# Fitting a minibinder to a bacterial acetyltransferase

One arginine stood out at this site on a putative bacterial acetyltransferase. It lay against an aromatic ring of the starting design, a 63-residue minibinder, while also hydrogen bonding to the backbone of a binder loop. Every structure and every effect on binding described here came from computational prediction, and none was measured.

Target sequence: MTLNIQLANFDDPALSIFLEEHLADMAPHSPLESQHALDLSALRQPTVQLWVAWKEQRIAGTCALAVLTPGHEELKSMRTDPDFRGQGIASQLLHHVLATARARKVDRISLETGSMEFFAPARALYKKHGFDQCQPFGSYIEDTHSHYMTRTLHPEPTSR

Starting binder: MKKKYKYTLTMEFGAGIARHYFKDKDGELLAKILVPLPIDATKEEIKEAEEEAIKQFDELMSQ

A model of the two together, with the target as the first chain:
């Protein structure tokens, strides 16, 4: 069964349901206010492209590219539905968004994942797609729990 | 002895990590806590990660 990867239609209730199920909403603890966790306005900004993977009528995952500076974008909001485990959803999403970024002449994509052993599969996924460790980018700072990765979309000239 | 803080909690997903932001009523950042969460996390795992972030926040603020 083939994935159909499209830009998000925020008027589609299936997307709202998926994002709600895959974004934590805080139940109030002692005086905690509810409902700041699902703020879709950031994903609707014109500098953000949210890509949605569909398997027929179901959403299998999402992945976003957000502009950091001209020619440099961040990959974020990578989520897949656990019902589609083992079907390469994340790899196919990643391949697609990198291809669209290359077509848009984006020079570099960067991302944040985790540094602990728990995140080794995620780091391996990105490594397989050409990402390597980098320094913090944008407004990120060094954090021992964070593992920053980057790749160019245009191979650098081989140098001697 | 231990205090409970009033806060608003939000979460952001990166590319395989979750960040939990604890802010006061004025929007000032009290803590940023990172908790392991796979990209294919279930709704239950997301809730458990949130509970873990709150536990770490309570411990941090009680020191």
């Amino acid at each position: 069964m083939t994935l159909n990867i499209q830009l998000a239609n925020f008027d589609d209730p299936a997307l709202s349901i998926f994002l709600e199920e895959h974004l934590a909403d805080m139940a109030p603890h002692s005086p905690l206010e509810s409902q700041h966790a699902l703020d879709l306005s950031a994903l609707r900004q014109p500098t953000v492209q949210l890509w949605v993977a569909w398997k027929e009528q179901r959403i299998a995952g999402t992945c976003a590219l957000a502009v950091l500076t001209p020619g440099h974008e961040e990959l974020k909001s990578m989520r897949t539905d656990p019902d589609f485990r083992g079907q390469g959803i994340a790899s196919q999403l990643l391949h697609h968004v990198l291809a669209t970024a290359r077509a848009r002449k984006v020079d570099r994509i960067s991302l944040e994942t985790g540094s602990m052993e728990f995140f080794a599969p995620a780091r391996a996924l990105y490594k397989k797609h050409g990402f390597d460790q980098c320094q913090p980018f944008g407004s990120y700072i060094e954090d021992t729990h964070s593992h920053y990765m980057t790749r160019t979309l245009h191979p650098e000239p081989t140098s001697r | 002895m231990k205090k409970k803080y009033k806060y608003t909690l939000t979460m952001e997903f990166g590319a395989g990590i979750a960040r939990h932001y604890f802010k006061d009523k004025d929007g000032e950042l009290l803590a940023k806590i990172l908790v392991p969460l796979p990209i294919d996390a279930t709704k239950e795992e997301i809730k458990e990660a949130e509970e873990e972030a709150i536990k770490q926040f309570d411990e941090l603020m009680s020191q």

That arginine was the target's R79, and the ring belonged to binder F13. From there, the backbone of binder residues 13 to 15 paired with target S77, M78 and E112. A second binder loop, around positions 36 to 42, ran from target F118 past T80 to R85. Each mutant was made from the best design so far, the template, and compared with it. Edited positions always refer to the binder.

## The central loop and the helix

The first mutant combined A to E at position 15, P to I at position 36 and E to R at position 50. In the central loop, A15 had nestled against target L111 and Y126. P36 had rested on target M116, F118 and F119, while E50, in the helix, had grazed target D25.

Predicted affinity decreased sharply, and no reliable complex emerged. Forcing a charge into alanine's snug site was a plausible cause, though the edits were not separated.

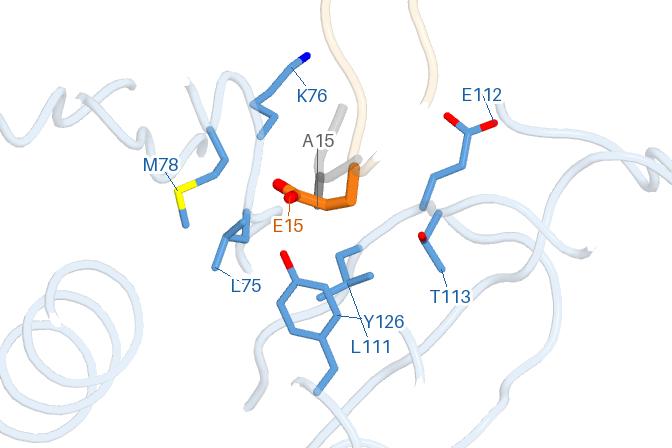
A to E at position 15, with the old side chain gray, the new one orange, and target residues including L111, E112 and Y126 blue. The close-ups each come from a single predicted structure, whose polar contacts are dashed; the text follows the consensus of the predictions, so the two can differ.

Next came L to K at position 37 and I to F at position 54. L37, in the second loop, had brushed target F118 and F119, and the helical I54 had no steady partner.

The mutant ranked about level, so the template stayed. F54 reached target H29, but binder P38 and I39 lost backbone hydrogen bonds to target R79. Gains and losses may have cancelled.

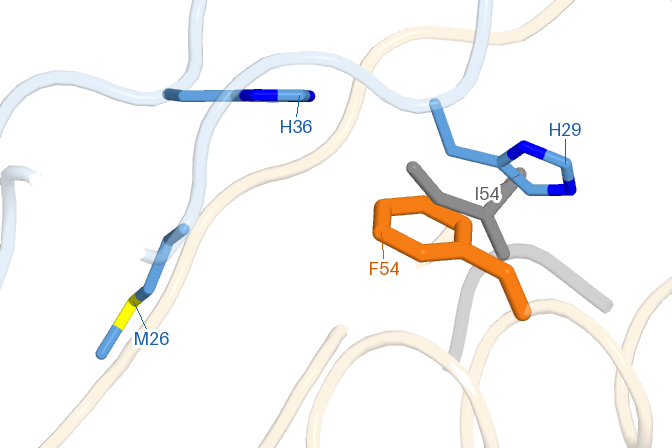
I to F at position 54, with target M26, H29 and H36.

Another mutant carried T to S at position 10, F to Q at position 13 and E to R at position 50. On the first strand, T10 had made no lasting contact, while F13 had leaned on target H22, L23 and R79. E50 had only skimmed target D25.

Predicted affinity increased, and this became the template. Q13 hydrogen bonded to target R79, R50 did so to the backbone of target M26, and binder K43 gained a salt bridge with target E21. Removing an acid near D25 may have helped, but no single edit could claim the credit.

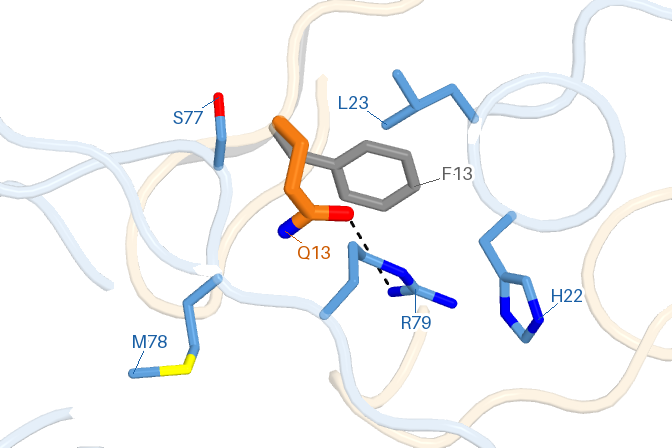
F to Q at position 13, with target H22, L23, S77 and R79.

## The first strand and the two loops

The edit L to I at position 9 replaced a strand residue that had lightly touched target Q35.

It ranked lower and was dropped. I9 grazed target H36 instead, and binder R50 settled against target D25. These small shifts did not explain the loss.

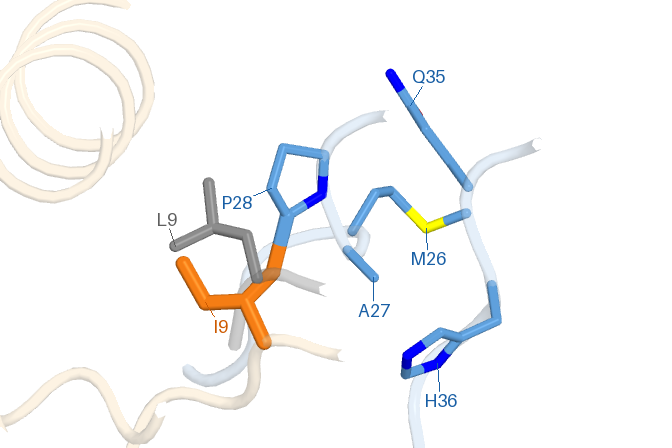
L to I at position 9, with target M26, Q35 and H36.

In the second loop, P to W at position 36 replaced a proline lying against target M116 and F118.

The result was a predicted loss. W36 met target G114 and F119 instead, while binder I17 lost F119 and binder P38 lost its hold on target R79 and F118. The bulky ring probably displaced its neighbours, and the loop may also have missed proline's rigidity.

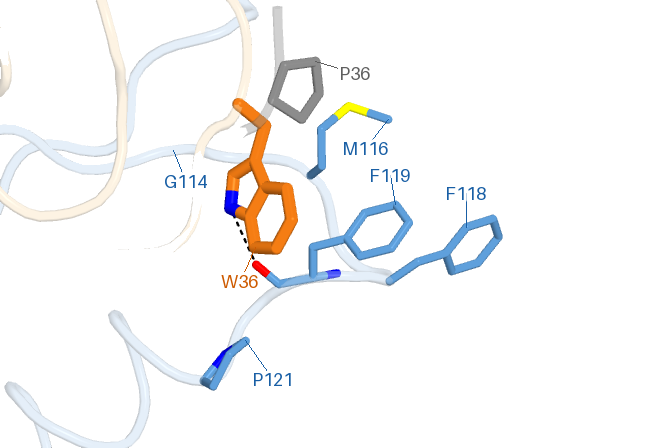
P to W at position 36, with target G114, M116, F118 and F119.

K to L at position 6 was paired with L to G at position 37. K6, a loop residue, had no regular target contact, and L37 had sat at the fringe of target R79, F118 and F119.

This pair was inferior by the score. L6 remained unengaged, and G37 kept only a faint touch on F119. Glycine may have loosened the loop, although its effect was not isolated.

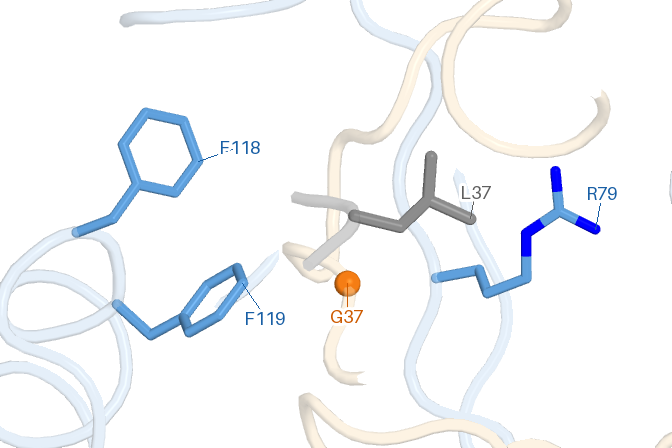
L to G at position 37, with target R79, F118 and F119.

Then came G to Y at position 14, in the central loop. The glycine had held target S77 and M78 through backbone hydrogen bonds.

The mutant ranked higher and took over as template. Y14 preserved those bonds and laid its ring against target K76 and Y140. It apparently filled available space, where a flat ring could cover the hydrocarbon stem of the lysine.

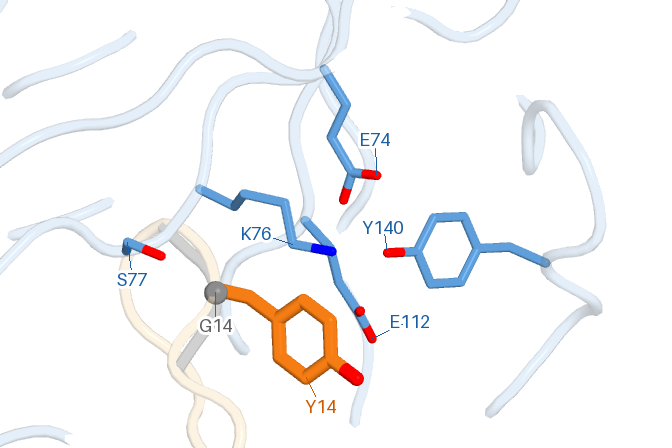
G to Y at position 14, with target K76, S77 and Y140.

The next mutant joined K to M at position 4, S to R at position 10 and Q to W at position 13. K4 had no stable partner, and S10 had brushed target M26. Q13 had fitted against target L23, S77 and R79, hydrogen bonding to S77 and R79.

A large predicted loss followed, and the binder could not be placed with confidence. Tryptophan may have been too big for the space beside R79, but the other edits could have contributed.

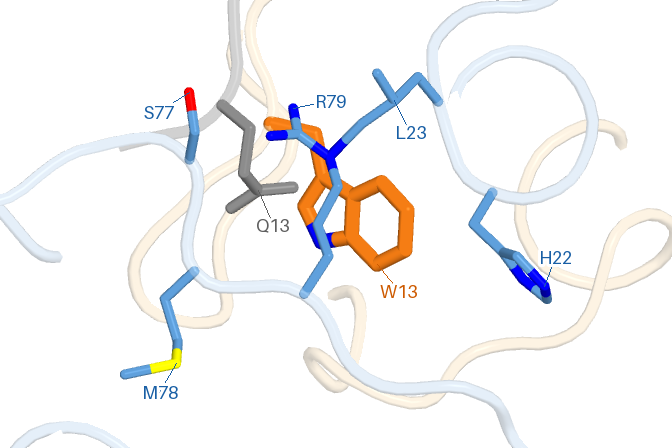
Q to W at position 13, with target L23, S77 and R79.

E to D at position 12 and I to V at position 39 each removed one carbon. On the strand, E12 had formed a salt bridge with target K76. In the second loop, I39 had pressed on target M78 and paired its backbone with target T80.

Predicted affinity decreased steeply, leaving no trustworthy binding geometry. The chemical character of both residues was conserved, which suggested that reach mattered at one position or both.

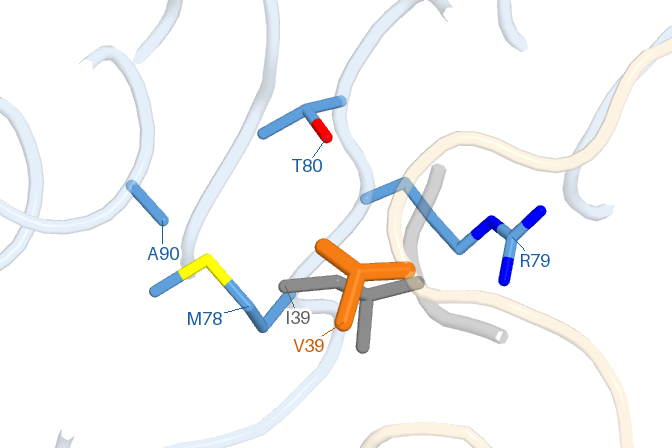
I to V at position 39, overlaid on the earlier design's pose, with target M78, R79 and T80.

The second loop then received P to Q at position 36, D to F at position 40 and T to Y at position 42. P36 had contacted target M116 and F118, D40 had made a salt bridge with target R85, and T42 had rested on target P82.

This mutant ranked far lower, and its placement was uncertain. Phenylalanine could not replace the charge pairing, and losing proline or enlarging position 42 may have added to the cost.

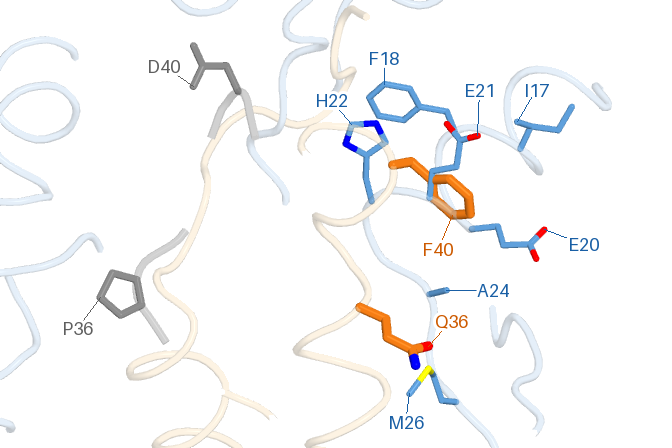
D to F at position 40 and P to Q at position 36, overlaid on the earlier design's pose, with target residues including E21, H22 and A24.

The edit Q to F at position 13 restored the starting residue. The glutamine had touched target L23, S77 and R79 and offered R79 a hydrogen bond.

Phenylalanine was superior by the score and entered the template. It kept the L23 and R79 packing and the backbone bond to S77. Binder I39 now also packed against target R79 and T80, and binder L34 regained target H145. A medium-sized ring seemed to suit this space better than an amide, so the earlier gain with glutamine had probably come from its companion edits.

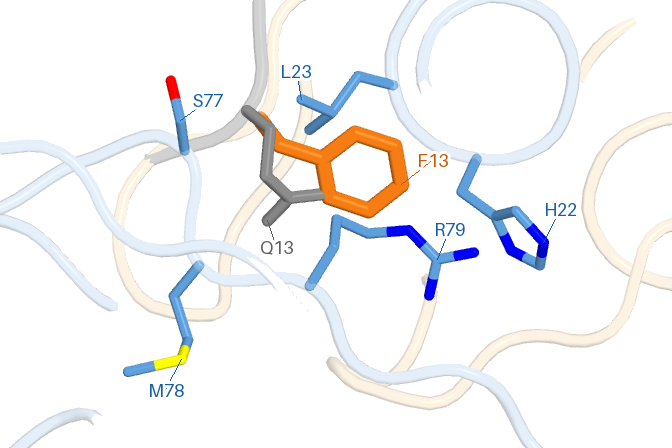
Q to F at position 13, with target L23, S77 and R79.

## Hydrophobic side chains across the interface

M to L at position 11 came with I to G at position 17 and R to A at position 50. M11 had grazed target L23 and D25, and I17 had covered target E112, T113, G114 and F119. R50 had touched target A27, formed a salt bridge with D25 and bonded to the backbone of target M26.

Predicted affinity decreased. L11 reached target H22 and A50 touched M26, but G17 retained only a trace of the isoleucine's packing. Stripping the side chains at 17 and 50 was the likely cost.

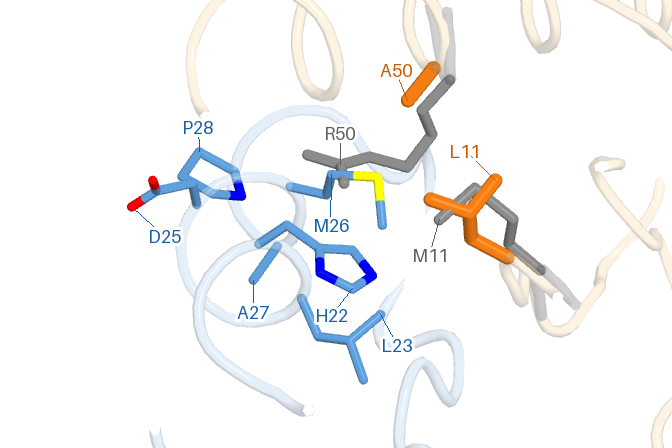
R to A at position 50 and M to L at position 11, with target H22, D25, M26 and A27.

On the first strand, L to I at position 9 was combined with M to L at position 11. Both old residues had skimmed target D25, and M11 had also brushed target L23.

The pair brought a predicted gain and became the template. I9 formed a backbone hydrogen bond with target Q35, while L11 lightly met target L23 and A24. Isoleucine alone had ranked lower in an earlier template, so the benefit presumably depended on L11 or on the intervening edits.

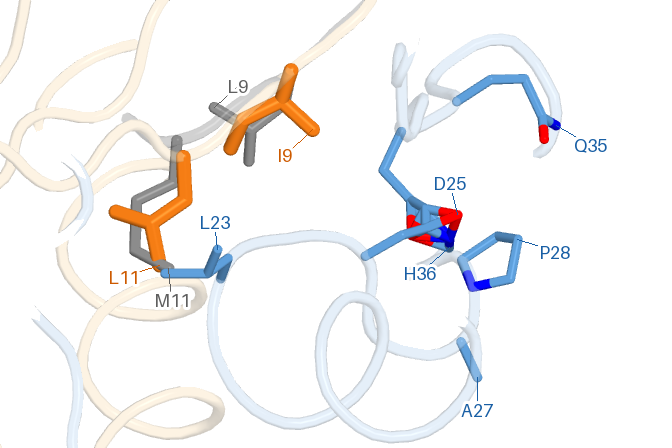
L to I at position 9 and M to L at position 11, with target L23, D25 and Q35.

The edit I to V at position 9 trimmed the residue whose backbone had paired with target Q35.

Predicted affinity was essentially unchanged, and the template kept isoleucine. V9 lacked that bond and only grazed target D25 and M26, suggesting that the bond was not decisive.

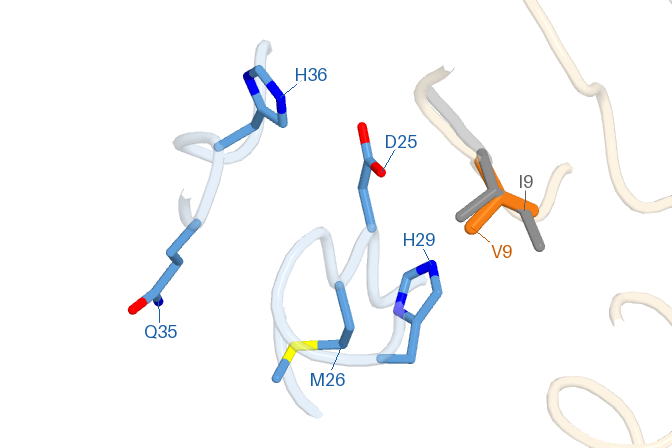
I to V at position 9, with target D25, M26 and Q35.

Another mutant brought together T to V at position 8, I to P at position 17 and I to L at position 39. T8 had just reached target Q35, I17 had spanned target E112 to G114 and F119, and I39 had lain along target M78, R79 and T80.

It was far inferior by the score. V8 packed against Q35, but P17 lost E112, and L39 packed only on M78, although its backbone bonds survived. Altered loop shapes may have mattered, but the contact changes looked modest for so large a loss.

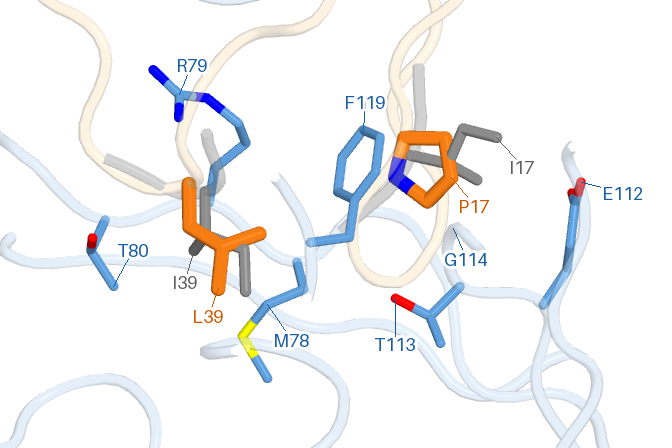
I to L at position 39 and I to P at position 17, with target M78, R79, T80, E112 and F119.

L to S at position 11 was tried with I to L at position 46. L11 had made glancing contact with target L23 and A24, and I46, in the helix, had leaned on target H22.

The predicted loss was large, with no dependable complex to inspect. A small polar serine might have weakened hydrophobic support for the strand, though this mutant alone could not establish that.

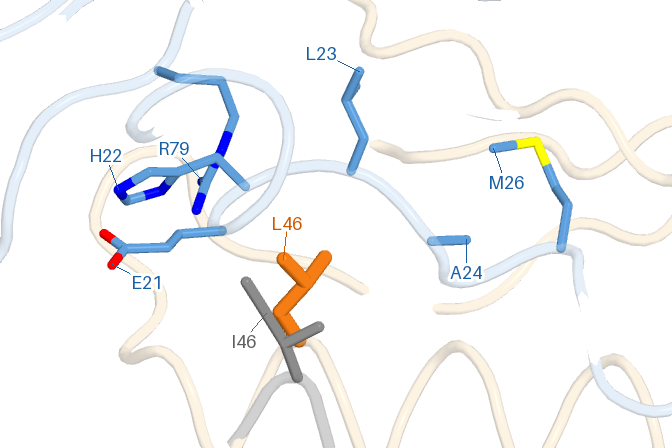
I to L at position 46, with target H22, L23 and A24.

In the central loop, Y to L at position 14 replaced the residue that had covered target K76 and paired with the backbone of target S77 and M78.

Leucine ranked lower. It kept those contacts and added target E112, but binder F13 lost target L23 and binder L34 lost target H145. The flat ring probably seated the binder better than a branched side chain did.

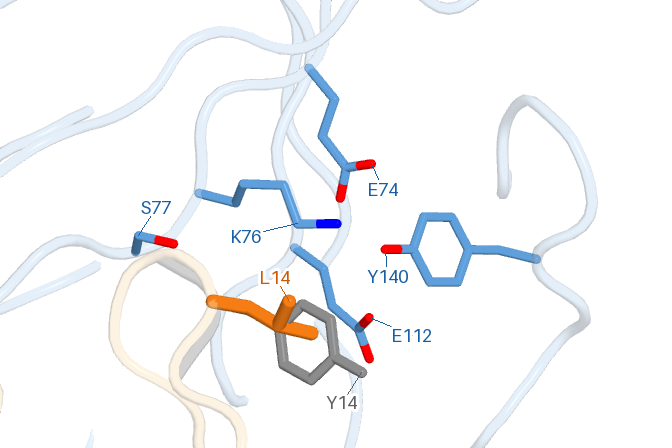
Y to L at position 14, with target K76, S77, E112 and Y140.

The edit I to L at position 46 was also made alone, changing the helix residue that had rested against target H22.

The ranking hardly moved, and the template stood. L46 only brushed target E21, H22 and R79, so close packing here appeared dispensable. This pointed to serine at position 11, alone or in combination, as the source of the earlier large loss.

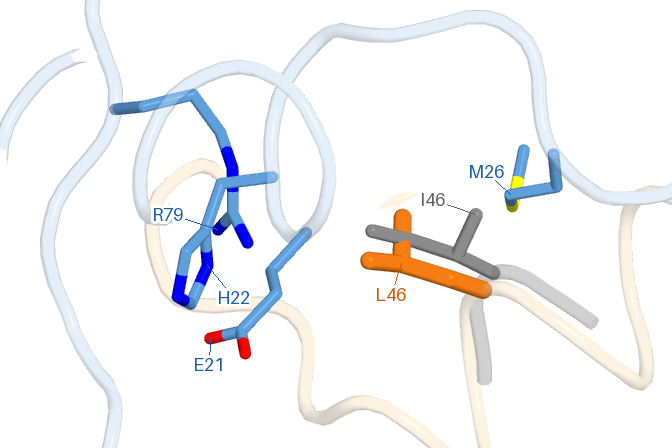
I to L at position 46, with target E21, H22 and R79.

## The whole interface

The best design was the template that emerged from the paired edits at positions 9 and 11, and it ranked far higher than the start. It carried L to I at position 9, T to S at position 10, M to L at position 11, G to Y at position 14 and E to R at position 50.

Final binder: MKKKYKYTISLEFYAGIARHYFKDKDGELLAKILVPLPIDATKEEIKEAREEAIKQFDELMSQ

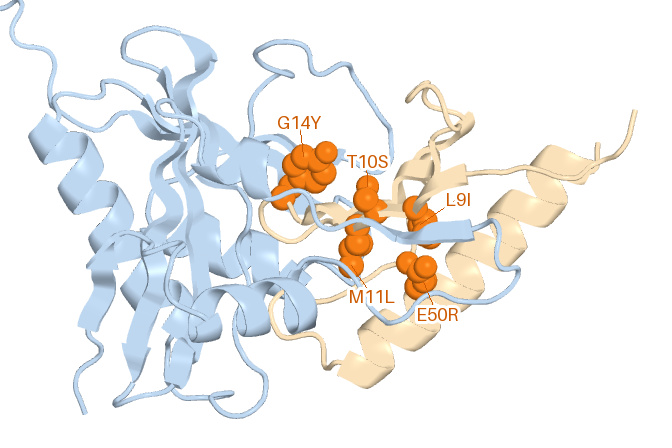
The final complex, with the target pale blue, the binder pale orange and the side chains that differ from the start as orange spheres.

The predictions favored a binder whose backbone paired with target S77, M78, T80 and E112, supported by closely fitting side chains. The clearest preferences were phenylalanine at 13, between target L23 and R79, tyrosine at 14, against target K76, and proline over tryptophan at 36, beside target M116 and F118.

Combined edits gave less direct support to a small alanine at 15, isoleucines at 17 and 39, and a hydrophobic residue at 11. They were also consistent with matching charges: binder E12 to target K76, binder D40 to target R85, and binder R50 near target D25, although that last pairing was not steady in the final complex. Position 9 tolerated valine, and position 46 tolerated leucine.

The predictions disfavored mutants that put a large charged residue at 15, tryptophan at 13 or 36, glycine at 17 or 37, or serine at 11. Even conservative swaps at 12 and 39 appeared in mutants with large predicted losses, suggesting that this target called for the right length and shape of side chain as well as suitable chemistry.